The target is Bbp31, with this sequence: MEKAMPATTPTIPAAYTQRPDELVCALIRAGWSQEQIADATDVSQPTICRIYSGRHKDPRYSVVEKLRHLVLNLDDFQQVTR

The starting antibody Fv, with heavy (HC) and light (LC) chains each numbered sequentially, is: VH: QVQLVQSGAEVKKPGASVKVSCKASGYFMTYYWLHWVRQAPGQGLEWMGYIVLYIDWQKYNEKFKGKATMTSDTSASTAYMELSSLRSDDTAVYYCARFVFRRLRRNYWGQGTTVTVSS VL: DIVMTQSPSTLSASVGDRVTITCKASQSIKRNLAWYQQKPGKAPKLLISDASKLASGVPSRFSGSGSGTEFTLTISSLQPDDFATYFCQQAHLIRTTFGQGTKLEIK

Predicted starting complex, target first:
């Protein structure tokens, strides 16, 4: 019984490959409200709503980058050091 | 164990500037989110803004725009806050802090840096 | 901004007393409220997170309650070490805000 060797390619966190609506979805699942997401990304709550619903298919890169960093900074990920 | 260690106390004259440092030590996770909070003598805590280390993402309390400039040196795991055109009412203790959004059980505070502005 | 208002501003009490400090938010912050203790010359020390969760190493005589816009910190039997200033903090938004503080003094 041998352990499977991991791939030689580094694992890319999912946030780097997720679409903007998927990033919003991840934050909602983690307990964020659309208002909290809007505050954190410095956009309006309606903008977050349009991204989440898929009606805003190509948001500004700066907004997507902020969404990605929020997902990467979710409490469980930032606080686990063992 | 995460620690935030700030630079020492500063005494400045009106019109000068000061740069406070906040060095993080211990384990780091992806991207380091750091807040600045001030406390004037005998007064409460006032949020000044945050910087997200390793990227160019800052947010300032409107009150401190033009007064404070937050920067970082990622190779040194250090954040900086520069206060310009100092006045006597800038006298305060300045804290750096890491707050975990929505869960403050894992927050960390620096020891504070006293900035005194006197003529 | 979400305004946090504490009451009272100053509270005089004796060792052994039960004291209650109130914090009101200008809008609902759900349970995203923390309480801190601060002694002169020291950084704030976290007591309570998520309105009611006791921080590690904090004595059980401290408790928190509330949700929405109104929150309380209770010390069930004051000890000498508890004379300090207490602050609430909303963590509902990343642009966090603090109450003005309540100074707890010996009577």
């Amino acid at each position: 019984m041998e352990k499977a060797m991991p791939a030689t390619t580094p694992t890319i966190p999912a946030a780097y490959t997720q679409r903007p609506d998927e990033l919003v979805c991840a934050l909602i699942r983690a307990g964020w409200s659309q208002e909290q997401i809007a505050d954190a990304t410095d956009v309006s709550q309606p903008t977050i709503c349009r991204i989440y619903s898929g009606r805003h298919k190509d948001p500004r890169y700066s907004v997507v980058e902020k969404l990605r960093h929020l997902v990467l900074n979710l409490d469980d990920f930032q606080q686990v050091t063992r | 164990q995460v620690q935030l260690v700030q630079s020492g106390a500063e005494v400045k004259k009106p019109g000068a500037s000061v740069k406070v440092s906040c060095k993080a030590s211990g384990y780091f996770m992806t991207y380091y989110w750091l807040h600045w909070v001030r406390q004037a003598p005998g007064q409460g805590l006032e949020w000044m803004g945050y910087i997200v280390l390793y990227i160019d993402w800052q947010k300032y309390n409107e009150k401190f725009k033009g007064k404070a400039t937050m920067t970082s040196d990622t190779s040194a795991s250090t954040a900086y806050m520069e206060l310009s055109s100092l006045r006597s009412d800038d006298t305060a203790v300045y804290y750096c802090a890491r707050f975990v959004f929505r869960r403050l059980r894992r927050n960390y505070w620096g020891q504070g840096t006293t900035v005194t502005v006197s003529s | 901004d979400i305004v946090m208002t504490q009451s009272p501003s100053t509270l005089s009490a004796s060792v052994g007393d039960r004291v209650t400090i109130t914090c009101k938010a200008s809008q609902s912050i759900k349970r995203n409220l923390a309480w801190y203790q601060q002694k002169p010359g020291k950084a704030p020390k976290l007591l309570i997170s998520d309105a009611s969760k006791l921080a590690s190493g904090v004595p059980s005589r401290f408790s928190g309650s509330g949700s929405g816009t109104e929150f309380t910190l209770t010390i069930s039997s004051l000890q000498p070490d508890d004379f300090a200033t207490y602050f609430c903090q909303q963590a509902h938004l990343i642009r966090t805000t603090f109450g003005q503080g309540t100074k707890l003094e010996i009577k």

All structures and binding effects here come from computation rather than measurement.

Does HC R102K + LC H92N bring stronger predicted binding than the starting design, our baseline? No, the two are about level, and the baseline stays. HC Arg102 hydrogen-bonds to the backbone of target Ala30 and rests against Gly31, whereas lysine only grazes that loop. LC Asn92 keeps histidine's backbone hydrogen bond to target Gln36 but loses the bond to Glu35. The binder repositions and HC Trp33 meets target His69, which may offset these losses.

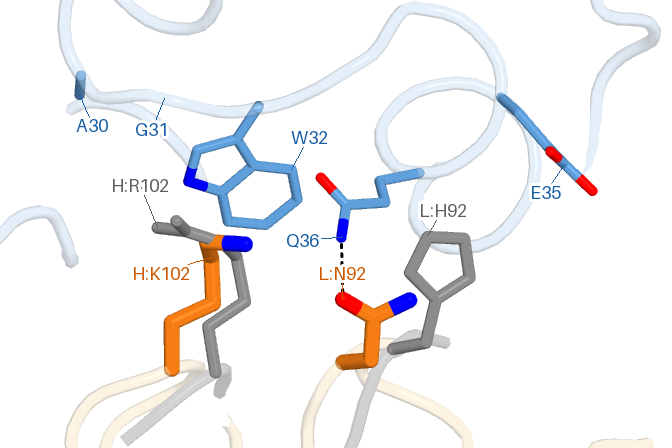
HC R102K + LC H92N, with old side chains gray, new ones orange, and target Ala30, Gly31, Trp32, Glu35 and Gln36 blue. Each close-up shows one of several predicted models, with close polar atoms joined by dashes; some don't hold up in repeat predictions, and the text doesn't count them.

Should we expect HC K59I + HC R103L to boost binding? No, expect little change. HC Lys59 and Arg103 give up their salt bridges to target Asp42 and Asp76, respectively. The isoleucine still touches Asp42, and as the binder moves, LC Arg95 pairs with that acid, possibly standing in for the lysine. Neither mutation is kept.

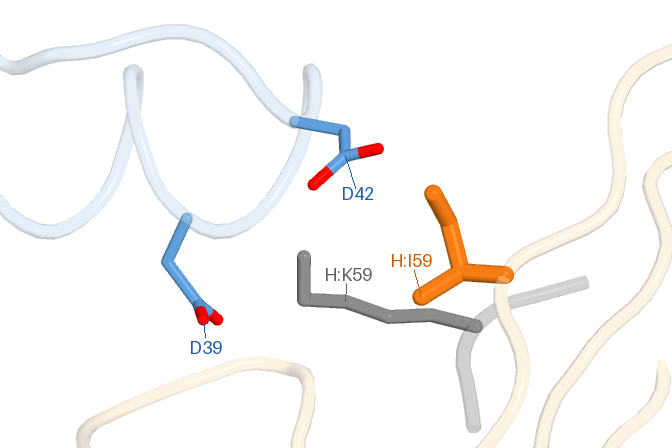
HC K59I beside target Asp39 and Asp42.

If the LC I94S mutant were built, would it beat the baseline at binding? The prediction is yes, and it becomes the new baseline. Isoleucine lies against target Trp32 and Ala40 and bonds through its backbone to Asp39. Serine gives up the nonpolar contacts, keeps the backbone bond and adds a side-chain hydrogen bond to Asp39. A small hydroxyl group plausibly suits this acidic neighbor and lets the binder resettle: HC Val100, Phe101 and Arg102 gain contact with target Asn73, Ala40 and Gln36, respectively.

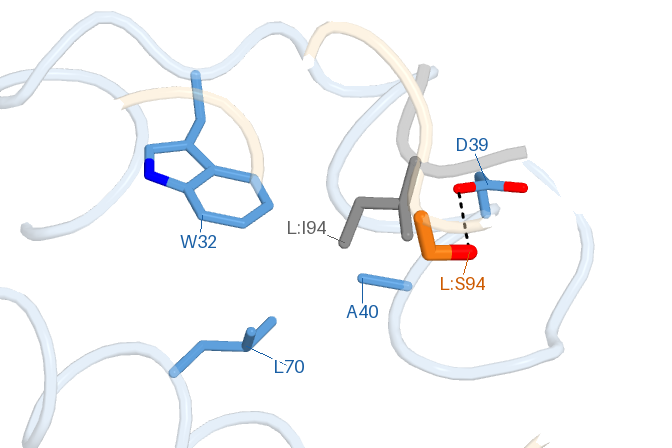
LC I94S with target Trp32, Asp39, Ala40 and Leu70.

What does HC V100Y + HC R105E do to the interaction? It loosens it in the model, so both mutations are dropped. HC Val100 sits against target Asn73, which the larger tyrosine only brushes, and Glu105 loses arginine's faint contact with target Gln79. HC Tyr31 also loses its backbone bond to Asn73. Either the added bulk or the charge reversal near an acidic stretch of the target could be responsible.

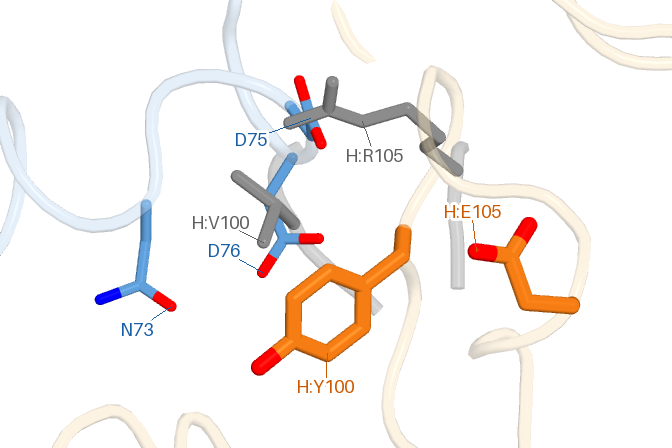
HC V100Y + HC R105E near target Asn73, Asp75 and Asp76, with the old binder overlaid on the new pose.

What consequence does HC I55N + LC L93N have for binding? Predicted binding becomes far weaker, and the baseline stands. HC Ile55 normally leans on target His69, and LC Leu93 on target Asp39. Polar asparagines may be poor replacements for these nonpolar surfaces, but the mutant cannot be placed reliably on the target, so there are no new contacts to interpret.

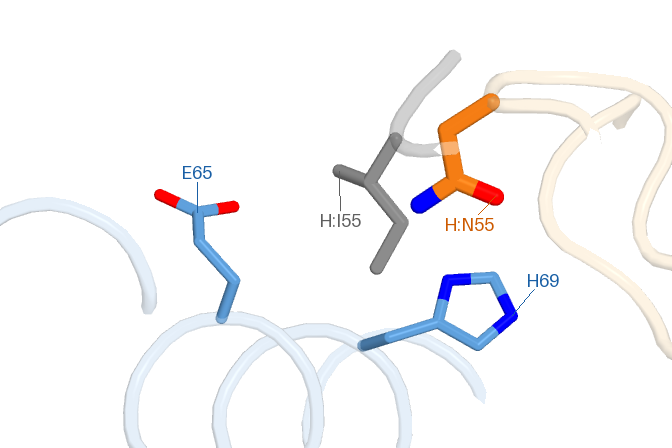
HC I55N with target Glu65 and His69.

Does HC Y50I give stronger binding than the baseline? No, computed binding weakens, and tyrosine stays. HC Tyr50 only skims target Ala40, and isoleucine makes no lasting contact. The binder shifts, but so small a contact change does not explain the decline.

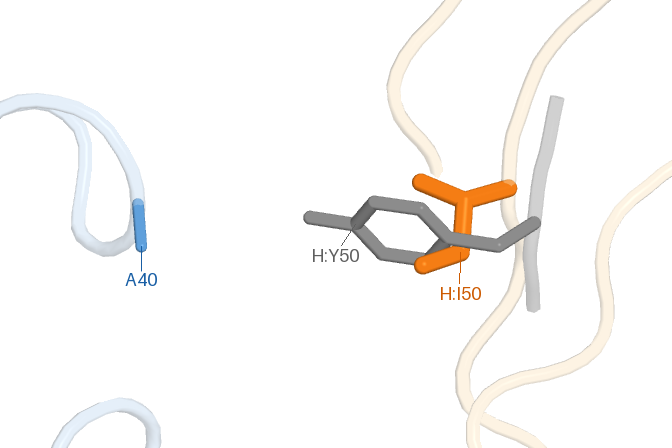
HC Y50I near target Ala40.

Should we expect a boost from HC F28W? No, expect about the same binding. Neither aromatic side chain engages the target steadily in this comparison, so the larger ring appears to add nothing. Phenylalanine is retained.

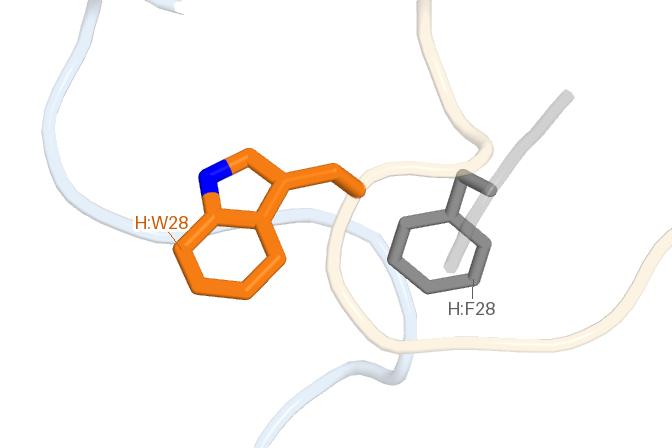
HC F28W, with the old binder overlaid on the new pose and no target residue close enough to draw.

Would an HC R102P + LC H92Y mutant outdo the baseline? Most likely yes, by prediction, and both mutations carry forward. HC Pro102 gives up arginine's hydrogen bonds to the backbone of target Ala30 and Gly31 but stays against Trp32. Where LC His92 engages only target Gln36, tyrosine lies along Glu35 and Gln36 and hydrogen-bonds to Ser33 and Glu35. LC Asn32 also gains a bond to Gln36. Tyrosine's reach and proline's stiffening of the loop could each help, but their effects cannot be separated.

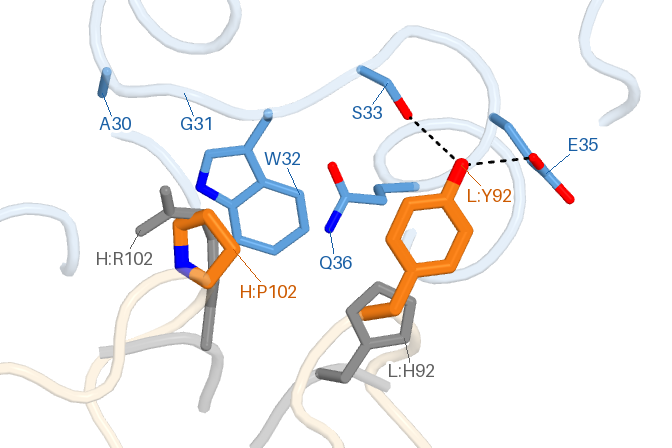
HC R102P + LC H92Y with target Ala30, Gly31, Trp32, Ser33, Glu35 and Gln36.

How does HC Q58I affect the interaction? The modelled interaction holds, and the baseline is unchanged. Neither glutamine nor isoleucine keeps in touch with the target. Changes elsewhere may cancel out: HC Lys59 and Arg106 gain salt bridges to target Asp39 and Asp76, while HC Tyr31 leaves target Tyr16 and LC Ser94 leaves target Ala40.

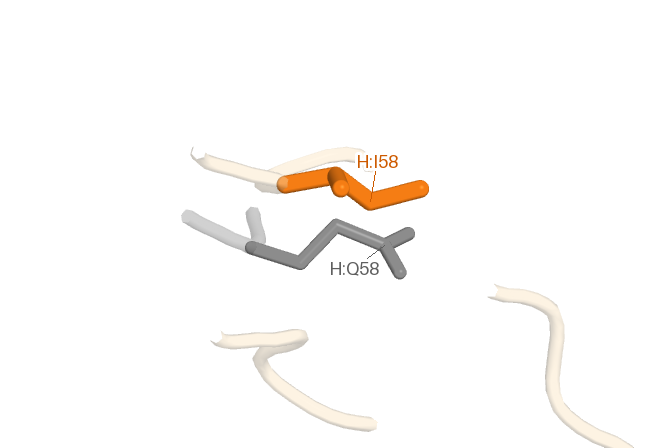
HC Q58I, with no target residue near enough to show.

What follows for binding from HC W57Y + LC L93H? It is predicted to become weaker, so the pair is set aside. HC Trp57 spans target Lys66 and Leu70. Tyrosine keeps the Lys66 contact and gains a hydrogen bond to target Asp42, but no longer covers Leu70. LC His93 touches target Asp39, as leucine does. Losing the broad indole ring is a plausible cause, though the histidine may contribute.

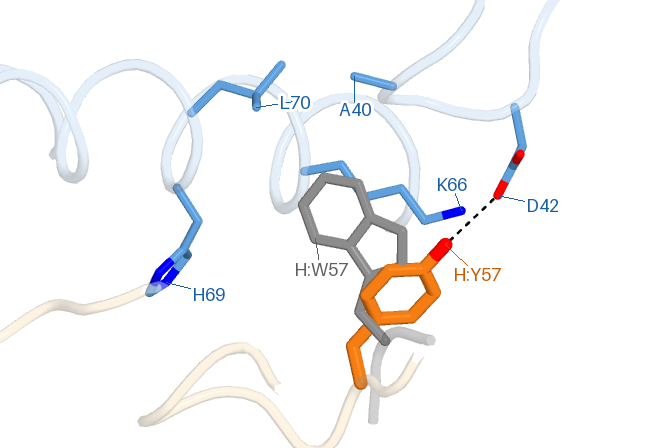
HC W57Y among target Ala40, Asp42, Lys66, His69 and Leu70.

Does HC R103L + LC Y92D strengthen binding over the baseline? No, predicted binding weakens greatly, and neither is kept. HC Leu103 loses only arginine's glancing contact with target Ala30 and Gly31. LC Asp92, however, loses tyrosine's hydrogen bonds to target Ser33, Glu35 and Gln36, and LC Asn32 also lets go of Gln36. A short, negative side chain probably fits badly beside Glu35, although this mutant does not isolate that effect.

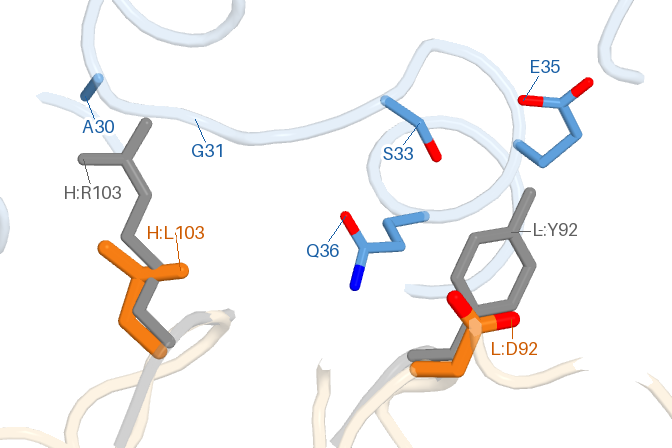
HC R103L + LC Y92D with target Ala30, Gly31, Ser33, Glu35 and Gln36.

Is HC Y31K + HC V100P likely to boost binding? No, expect no real change, so the baseline remains. HC Tyr31 hydrogen-bonds to target Tyr16 and nestles against Tyr16, His69 and Leu72, while lysine offers just a backbone bond to His69. HC Pro100 meets target Asp76, replacing valine's light touch on Asn73 and Leu74. New contacts, including HC Trp33 with target Phe77, may make up for the missing ring.

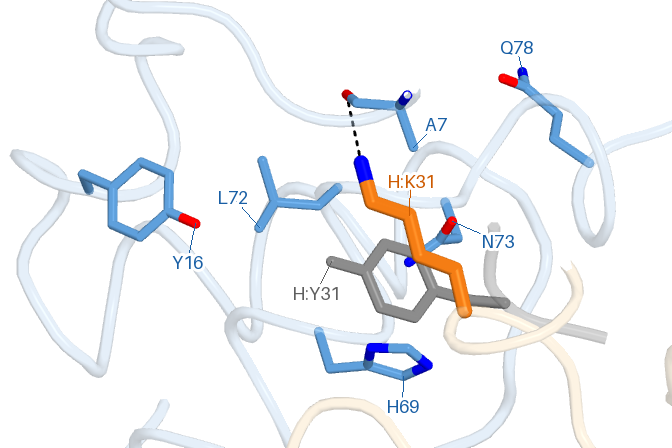
HC Y31K with target Tyr16, His69, Leu72 and Asn73.

If built, would HC M29K + HC W57Y bind better than the baseline? Probably not; it is predicted to fall short and is discarded. HC Lys29 reaches target Asp76, where methionine has no stable contact. But HC Tyr57 loses tryptophan's contact with target Leu70 and scarcely reaches Lys66, and HC Ile55 parts from target Glu65. Both mutants containing W57Y decline, which suggests, without proving, that this patch prefers the larger ring.

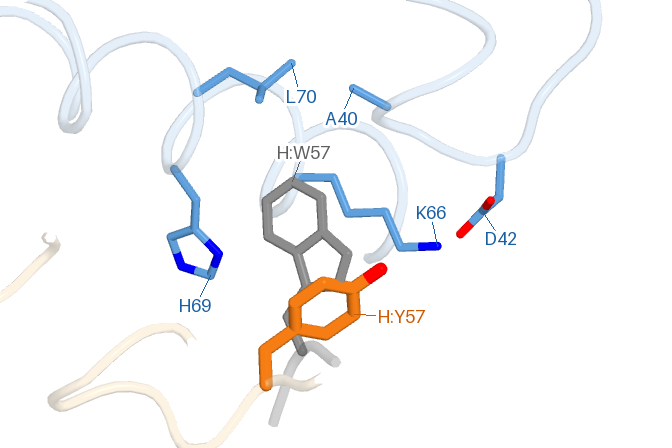
HC W57Y with target Lys66, His69 and Leu70, alongside Ala40 and Asp42.

What does HC R106I + LC Y92I do to the hold on the target? The computed hold loosens, and the baseline stays. HC Ile106 cannot form arginine's salt bridge to target Asp75. LC Ile92 keeps the backbone bond to target Gln36 but loses tyrosine's bonds to Ser33 and Glu35. Each mutation removes a polar partner for a target acid, so either could account for the decline.

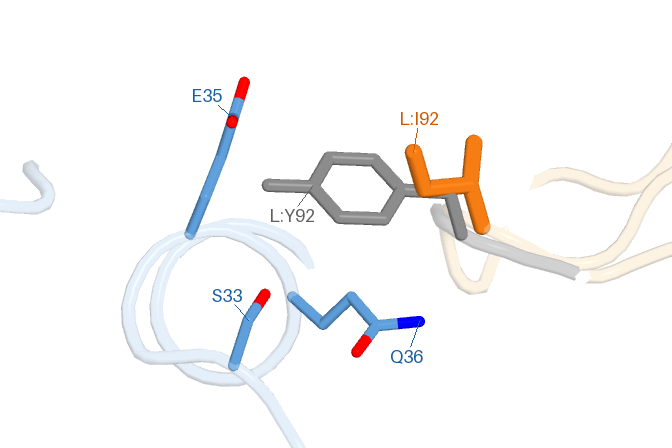
LC Y92I beside target Ser33, Glu35 and Gln36.

What consequence does HC W33L + HC Y54D have? Predicted binding becomes stronger, making this the new baseline. HC Leu33 preserves tryptophan's contacts with target Leu70 and Asn73, adds His69, and forms a backbone hydrogen bond to Asn73. HC Asp54 hydrogen-bonds to target His69, which tyrosine hardly reaches. The smaller residues may fit this helix more closely, with the carboxylate a natural partner for histidine, but neither mutation is tested alone.

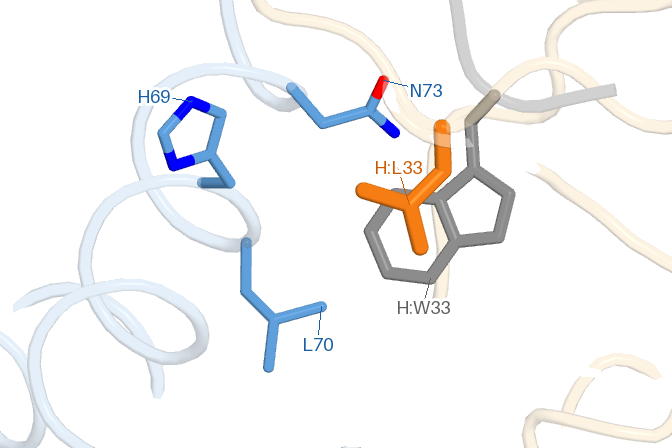
HC W33L with target His69, Leu70 and Asn73.

Does HC R103G bring stronger binding than this baseline? No, modelled binding weakens, so arginine stays. HC Arg103 only brushes target Arg29, Ala30 and Gly31, and glycine has no steady contact. Elsewhere, HC Leu33 loses its snug fit against target Asn73, HC Lys59 its bond to target Ala40, and HC Val100 its contact with target Leu74. The local contacts explain little, but glycine may make the loop too flexible.

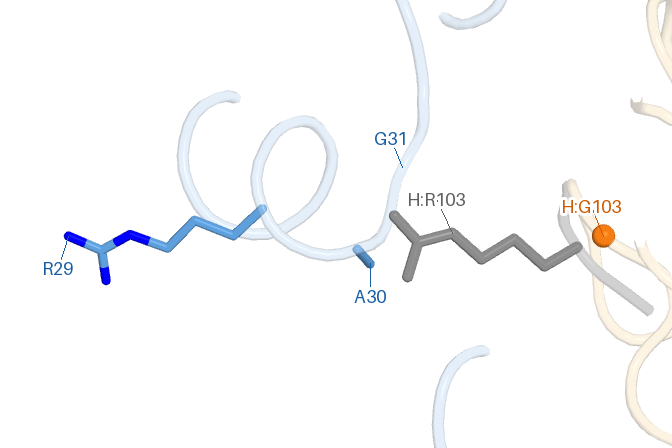
HC R103G near target Arg29, Ala30 and Gly31.

The best design overall carries HC W33L + HC Y54D + HC R102P + LC H92Y + LC I94S and is predicted to bind far better than the start. Its sequence is: VH: QVQLVQSGAEVKKPGASVKVSCKASGYFMTYYLLHWVRQAPGQGLEWMGYIVLDIDWQKYNEKFKGKATMTSDTSASTAYMELSSLRSDDTAVYYCARFVFPRLRRNYWGQGTTVTVSS VL: DIVMTQSPSTLSASVGDRVTITCKASQSIKRNLAWYQQKPGKAPKLLISDASKLASGVPSRFSGSGSGTEFTLTISSLQPDDFATYFCQQAYLSRTTFGQGTKLEIK

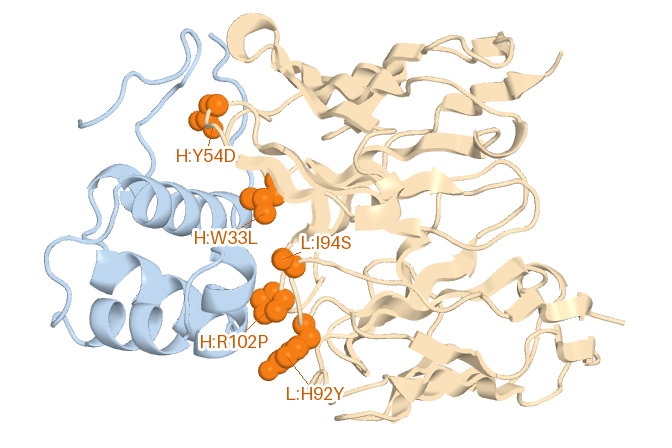
The final complex, with the target pale blue, the binder pale orange and the mutated side chains as orange spheres.

What, then, does Bbp31 want from a binder? Along target Glu35, Gln36 and Asp39, the predictions favor neutral hydrogen-bond donors: a long aromatic tyrosine at LC 92 and a small serine at LC 94, the only improvement isolated by a single mutation. Between them, LC Leu93 supplies nonpolar contact, while HC Phe101 and Pro102 cover nearby target Trp32.

On the target helix from Glu65 to Leu74, they favor nonpolar surface from HC Leu33, Ile55 and the broad Trp57, with HC Asp54 bonding to target His69. Basic residues complete the modelled interface, HC Lys59 pairing with target Asp42 and HC Arg98 and Arg106 with target Asp76, though not every salt bridge appears essential.

The predictions disfavor isoleucine at HC 50 and glycine at HC 103, even though the original residues make little direct contact. With less certainty, because the mutations come in pairs, they also argue against aspartate or isoleucine at LC 92, tyrosine at HC 57 or HC 100, polar replacements at HC 55 and LC 93, and removing the positive charge at HC 105 or HC 106.